# A helical minibinder against a cupin domain protein

The surface this binder covers is made mostly of strands and loops from the two ends of the target chain. It offers aromatic rings, prolines and aliphatic side chains, along with a few aspartates and some exposed backbone. The target is a cupin type-2 domain-containing protein from Actinomycetota.

Target sequence: MSLATRAAAPQFDIDGYEVHPLAVPSRGSSELAVWSISANPGAASVPHQHDREVVFVVVSGRMVARIDGERFEAAPGDAIIVPPKTDFALSNASADEPASLTVATTVGMQATVDGNSFPPPWTL

The binder has 82 residues and meets this surface with its first and fourth helices.

Starting sequence: GVEEAINNFLFSLKYYFKGLLTEEEKKEVEELRKTKDSLSQEEVLKRIYRLLMRAYERHKSEGIELVLKFVEEEIEEVRRRQ

All structures and binding effects here are computed estimates, which experiments would have to confirm. Each mutant is built on the current lead, meaning the best design so far, and is compared with it.

## Helix 1 and the target's C-terminal segment

With Tyr16→Lys, the predicted association with the target deteriorates sharply. In the starting design, binder Tyr16 lies among the target's Ile14, Phe118, Pro120, Pro121 and Trp122, whereas the mutant cannot be placed reliably. Lysine probably fails to fill the space of the ring, and it brings a charge into nonpolar surroundings. Tyr16 stays.

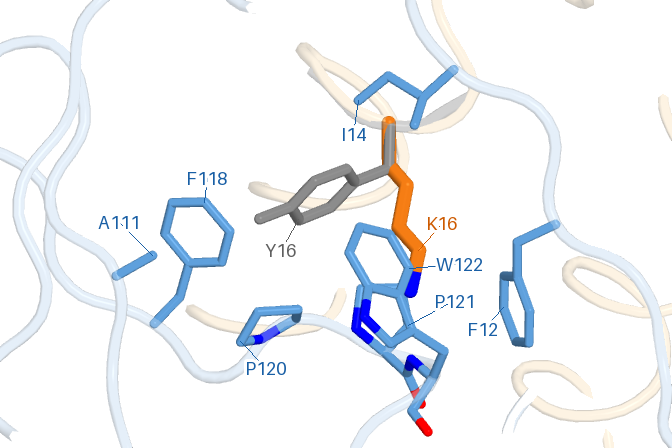
Tyr16→Lys laid onto the earlier pose, with the old side chain gray, the new one orange, and target residues including Ile14, Phe118 and Trp122 blue. In every panel, a dashed line is a polar contact in that particular model; the text follows the consensus of the predictions, so the two can differ.

What Phe11→Tyr does to predicted binding is improve it greatly. The binder's phenylalanine rests against target Val113, Asn116 and Phe118. Tyrosine gives up Val113, keeps the others and adds a hydrogen bond to Asn116. Nearby, binder Tyr15 gains contact with target Asp114 and its own hydrogen bond to Asn116, while binder Ser12 reaches target Pro121. The benefit may come from this whole stretch of helix seating better. The mutant becomes the current lead.

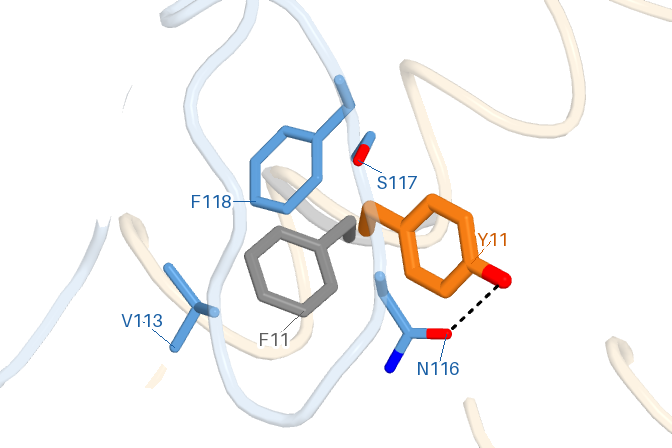
Phe11→Tyr beside target Val113, Asn116, Ser117 and Phe118.

## Contacts along the target's strands and loops

Per the model, binding after Glu62→His moves steeply downward. Glu62, on binder helix 4, leans on target Pro10 and hydrogen-bonds to the backbone of Gln11. With histidine, no dependable binding arrangement emerges. Its rigid ring may be unable to bring a polar atom to the same spot, and the edit is dropped.

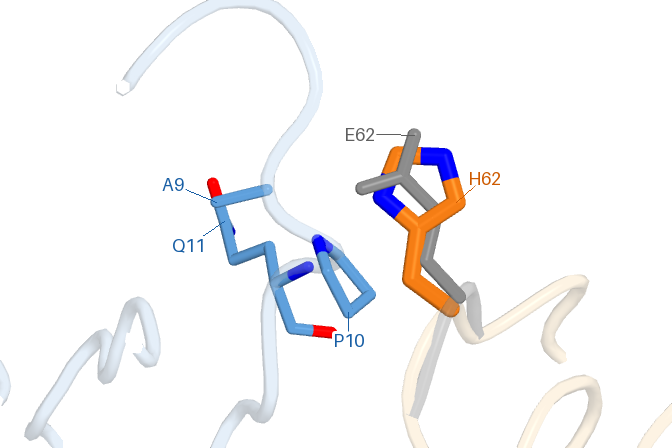
Glu62→His laid onto the earlier pose, with target Ala9, Pro10 and Gln11.

After Asn8→Tyr, the binder is expected to bind much more loosely. Asn8, on binder helix 1, sits against target Pro119, and the mutant's position on the target is uncertain. Aromatic rings often stack well on proline, but this site may lack room for one. The current lead keeps Asn8.

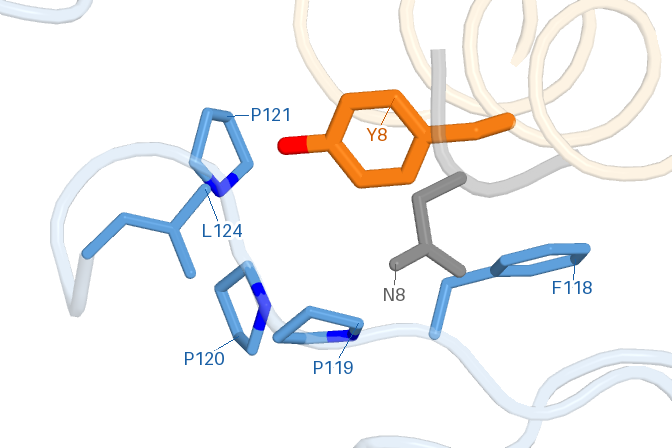
Asn8→Tyr near target Phe118, Pro119, Pro120, Pro121 and Leu124.

Computed binding, given Gly63→Asn, drops heavily. Binder Gly63 makes a backbone-to-backbone hydrogen bond with target Gln11, so the two chains come very close here. The mutant has no well-defined placement, plausibly because a side chain obstructs that approach. Glycine is retained.

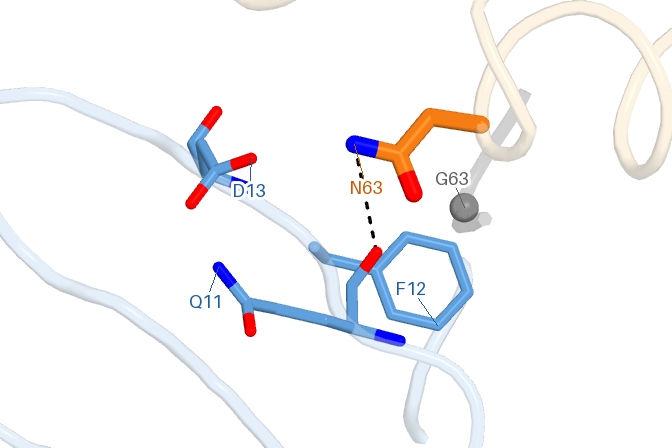
Gly63→Asn with target Gln11, Phe12 and Asp13.

With Lys18→His, the modelled association seems to hold. Either side chain at this helix 1 position only grazes target Asp15. The lysine apparently gets little from the nearby negative charge, so there is little to lose by replacing it. The current lead is unchanged.

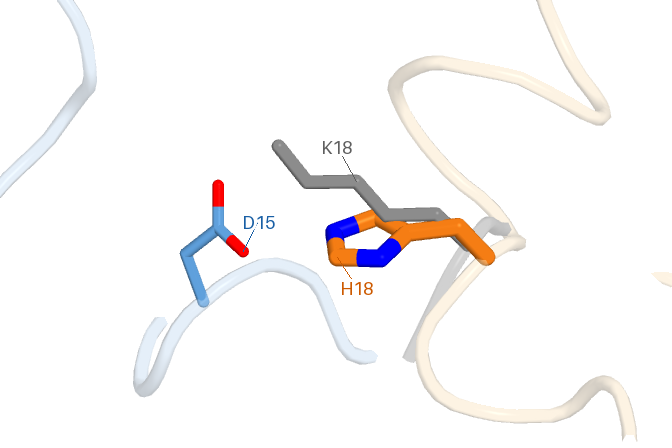
Lys18→His next to target Asp15.

The effect of Ser12→Thr on predicted binding is to improve it. Both residues touch target Pro121 from binder helix 1, and threonine's extra methyl group may fit the proline ring more snugly. Binder Phe17 loses its own contact with Pro121, but the balance is favorable and Thr12 is carried forward.

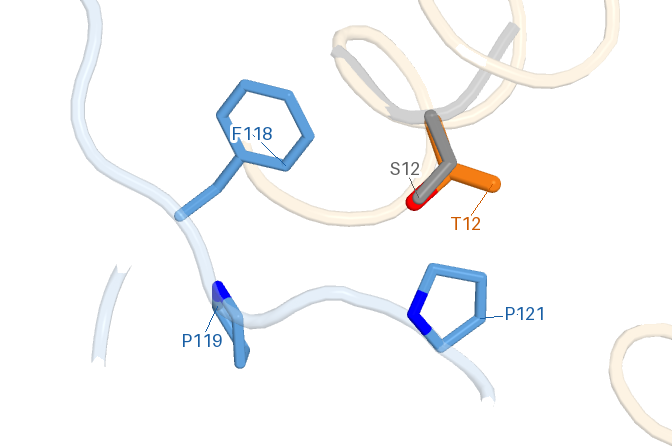
Ser12→Thr with target Phe118, Pro119 and Pro121.

In the model, Glu62→Val sends binding far downward. The current lead's glutamate lies against target Pro10 and Gln11 and bonds to the Gln11 backbone, while the mutant finds no convincing fit. Valine could offer nonpolar contact, but its side chain cannot hydrogen-bond, which may be what matters here. Glu62 stays.

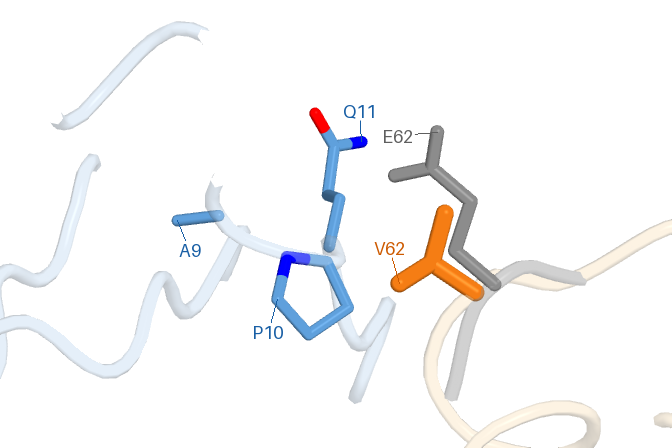
Glu62→Val superimposed on the earlier pose, beside target Ala9, Pro10 and Gln11.

After Gly63→Glu, the binder is predicted to hold on far more weakly. The backbone hydrogen bond to target Gln11 disappears. Instead, the glutamate touches target Phe12 and bonds to the backbone of Asp13, which puts it near that aspartate's negative charge. Repulsion probably adds to the cost of fitting a side chain here, and the edit is set aside.

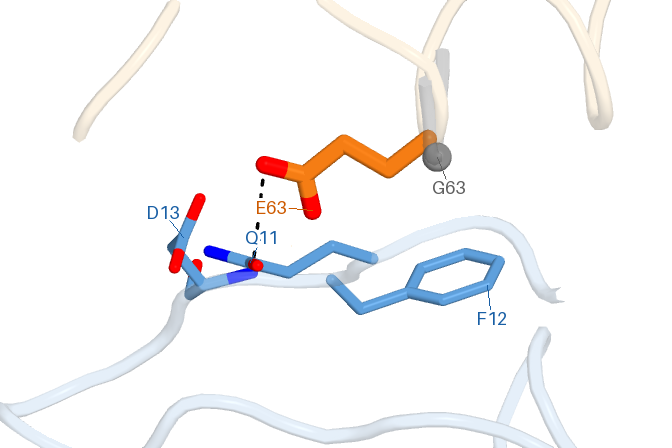
Gly63→Glu with target Gln11, Phe12 and Asp13.

## The nonpolar patch and its rim

Predicted binding, given Tyr16→Phe, stays level. The binder's ring still meets target Ile14, Phe118, Pro120, Pro121 and Trp122. Taken with the lysine mutant, this suggests that the patch needs the ring and is indifferent to the hydroxyl. The current lead keeps tyrosine.

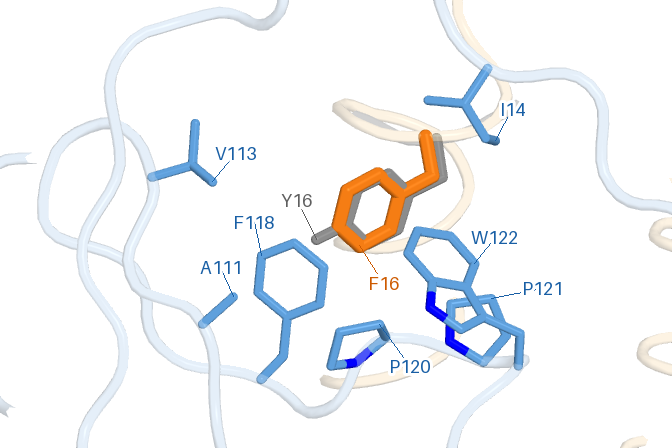
Tyr16→Phe among target residues including Ile14, Phe118, Pro120, Pro121 and Trp122.

With Phe70→Arg, the computed association improves. Phe70, on binder helix 4, contacts target Ser26 and Leu124. Arginine lets go of Ser26, stays against Leu124 and donates a hydrogen bond to the backbone of Pro121. Binder Phe17 also picks up target Ile14. A long aliphatic stem with a polar tip seems to suit a rim where nonpolar surface adjoins exposed backbone. This mutant is now the current lead.

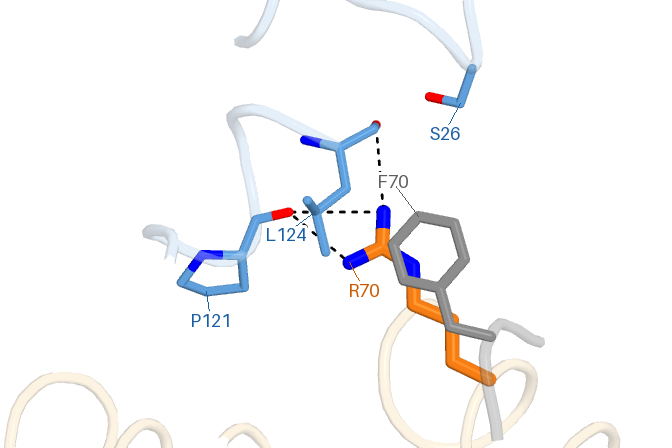
Phe70→Arg with target Ser26, Pro121 and Leu124.

What Leu20→Lys does to modelled binding is essentially nothing. Like the leucine, the lysine on binder helix 1 merely brushes target Asp13, so the opposite charges form no steady salt bridge. Binder Phe17 slips off target Ile14 at no evident cost. Leu20 remains.

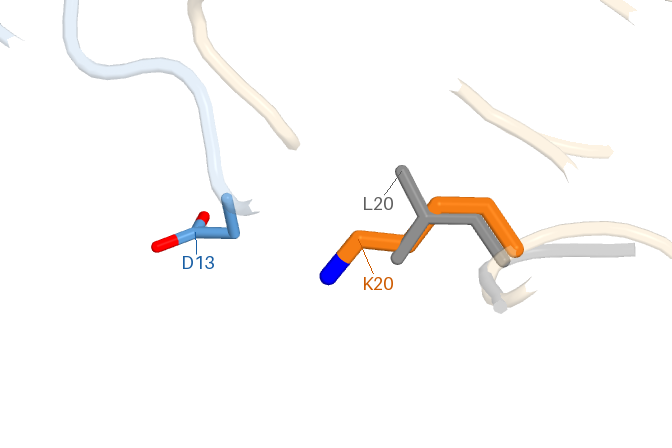
Leu20→Lys next to target Asp13.

Per the model, binding after Lys18→Met + Leu20→Lys + Arg70→Leu moves sharply downward. Binder Met18 has no lasting contact with the target, and Lys20 again just skims target Asp13. Binder Leu70 loses the hydrogen bond to target Pro121 and hardly reaches Leu124, while binder Phe17 leaves target Ile14. Position 70 is the natural suspect, since earlier edits at 18 and 20 are neutral, but neither Met18 nor Leu70 is tested alone. None of these edits is kept.

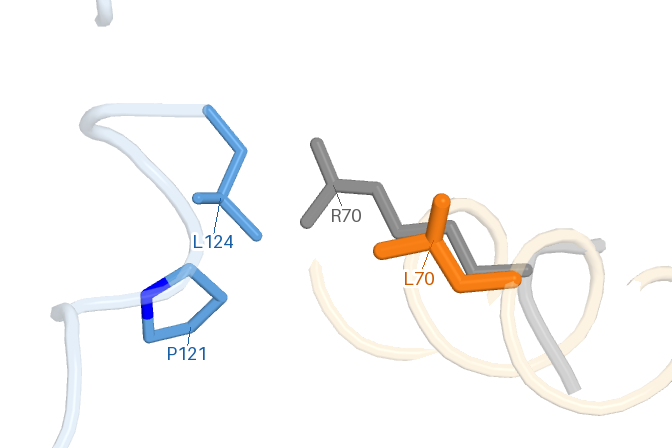
Arg70→Leu with target Pro121 and Leu124.

After Tyr11→Met, the binder is expected to bind much as before. Methionine still lies against target Asn116 and Phe118, without the hydrogen bond. Meanwhile, binder Lys18 settles against target Asp15, and the backbone of binder Gly19 bonds to that same aspartate. These gains may compensate, or the tyrosine's hydrogen bond may never have been the main reason it outdoes phenylalanine. Tyr11 is retained.

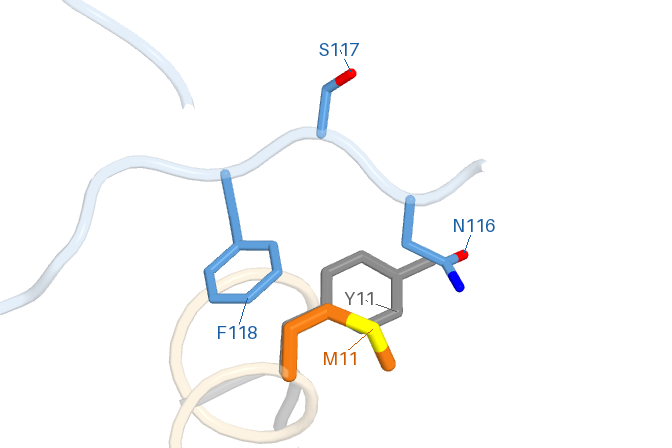
Tyr11→Met beside target Asn116, Ser117 and Phe118.

## Helix 4 and the target's N-terminal segment

Computed binding, given Glu62→Thr, holds steady. Though shorter, the binder's threonine preserves both the contact with target Pro10 and the hydrogen bond to the Gln11 backbone. Valine has nearly the same shape and fares far worse, albeit in an earlier lead, which points to a well-placed side-chain oxygen as the useful feature. The current lead keeps Glu62.

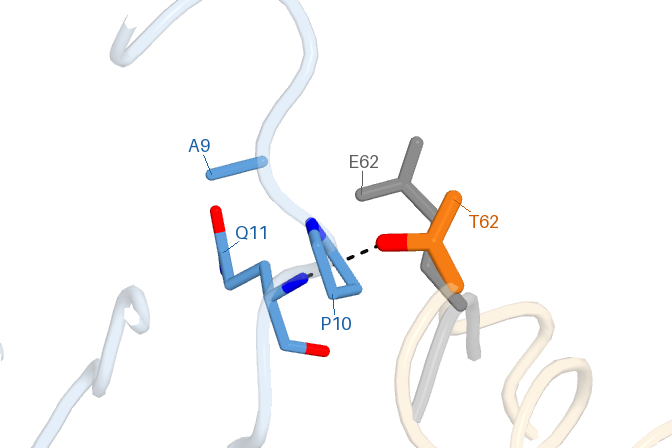
Glu62→Thr with target Ala9, Pro10 and Gln11.

With Gly63→Val, the predicted association deteriorates badly. Where the binder's glycine bonds to the backbone of target Gln11, valine yields no trustworthy complex. Polar, charged and nonpolar replacements have now all done poorly, so lack of space is the simplest shared explanation. Gly63 stays.

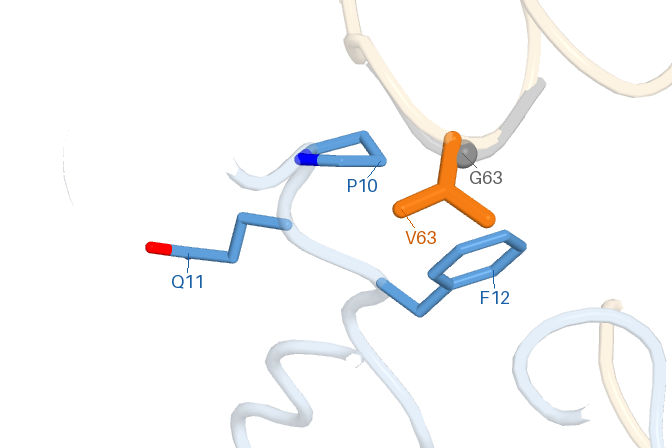
Gly63→Val laid onto the earlier pose, with target Pro10, Gln11 and Phe12.

What Glu3→Lys + Ile64→Val + Leu66→Phe does to predicted binding is improve it. Binder positions 3 and 64 make no persistent contact with the target before or after. Binder Leu66 touches only target Phe12, whereas phenylalanine also spans to Ser26 and Leu124. Elsewhere, the binder's Asn8, Glu62 and Val67 gain contact with the target's Phe118, Gln11 and Pro121, respectively. Binder Phe17 loses target Ile14, and binder Arg70 loses its hydrogen bond to target Pro121, so that bond appears dispensable here. The larger ring is a plausible contributor, but no mutant separates it from the other two edits. All three are carried forward.

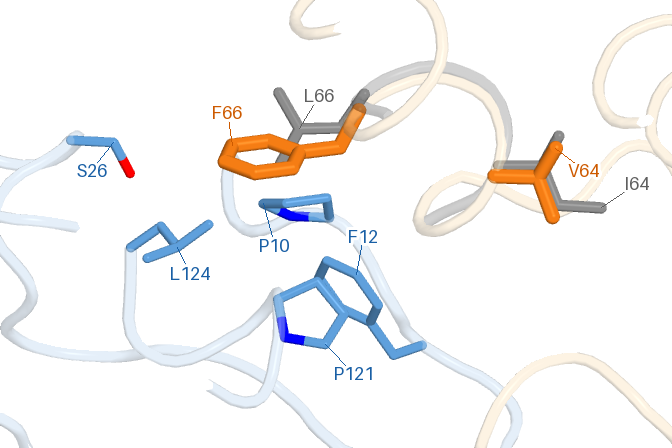
Leu66→Phe and Ile64→Val with target Pro10, Phe12, Ser26, Pro121 and Leu124.

## The interface as a whole

The best design overall is this last mutant, which differs from the start by Glu3→Lys + Phe11→Tyr + Ser12→Thr + Ile64→Val + Leu66→Phe + Phe70→Arg. It is predicted to bind far better than the starting design, and its interface is modelled with confidence.

Final sequence: GVKEAINNFLYTLKYYFKGLLTEEEKKEVEELRKTKDSLSQEEVLKRIYRLLMRAYERHKSEGVEFVLKRVEEEIEEVRRRQ

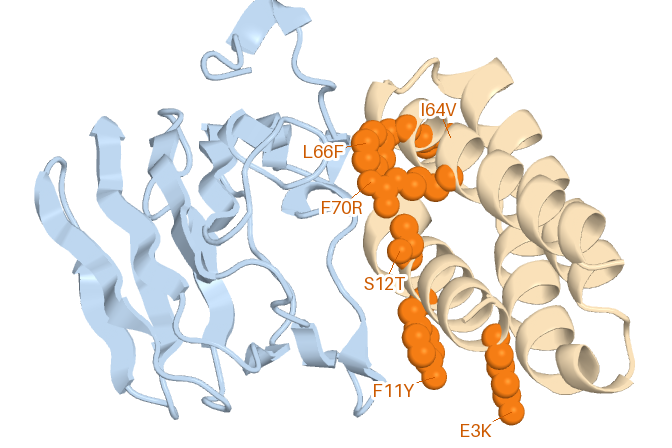
The whole final complex, with the target pale blue, the binder pale orange and side chains that differ from the start as orange spheres.

On binder helix 1, the predictions favor an aromatic ring at position 16, either tyrosine or phenylalanine, to cover the target's patch around Ile14, Phe118 and Trp122. They prefer tyrosine or methionine at 11 against target Asn116 and Phe118, and threonine over serine at 12 against target Pro121. Binder Tyr15, which is never edited, adds hydrogen bonds to target Asp114 and Asn116.

On helix 4, they favor a close approach to the backbone of target Gln11, with glycine at 63 and glutamate or threonine at 62. Arginine is preferred at 70, beside target Leu124. Phenylalanine at 66 bridges target Phe12, Ser26 and Leu124, though its support comes only from a combined mutant.

The predictions argue against lysine at 16, a bulky ring at 8, histidine or valine at 62, every side chain tried at 63 and, less certainly, leucine at 70. The edits at 18 and 20, near the target's aspartates, bring no predicted gain. The designs they favor keep close to the target's exposed backbone and fit its nonpolar surface without crowding it.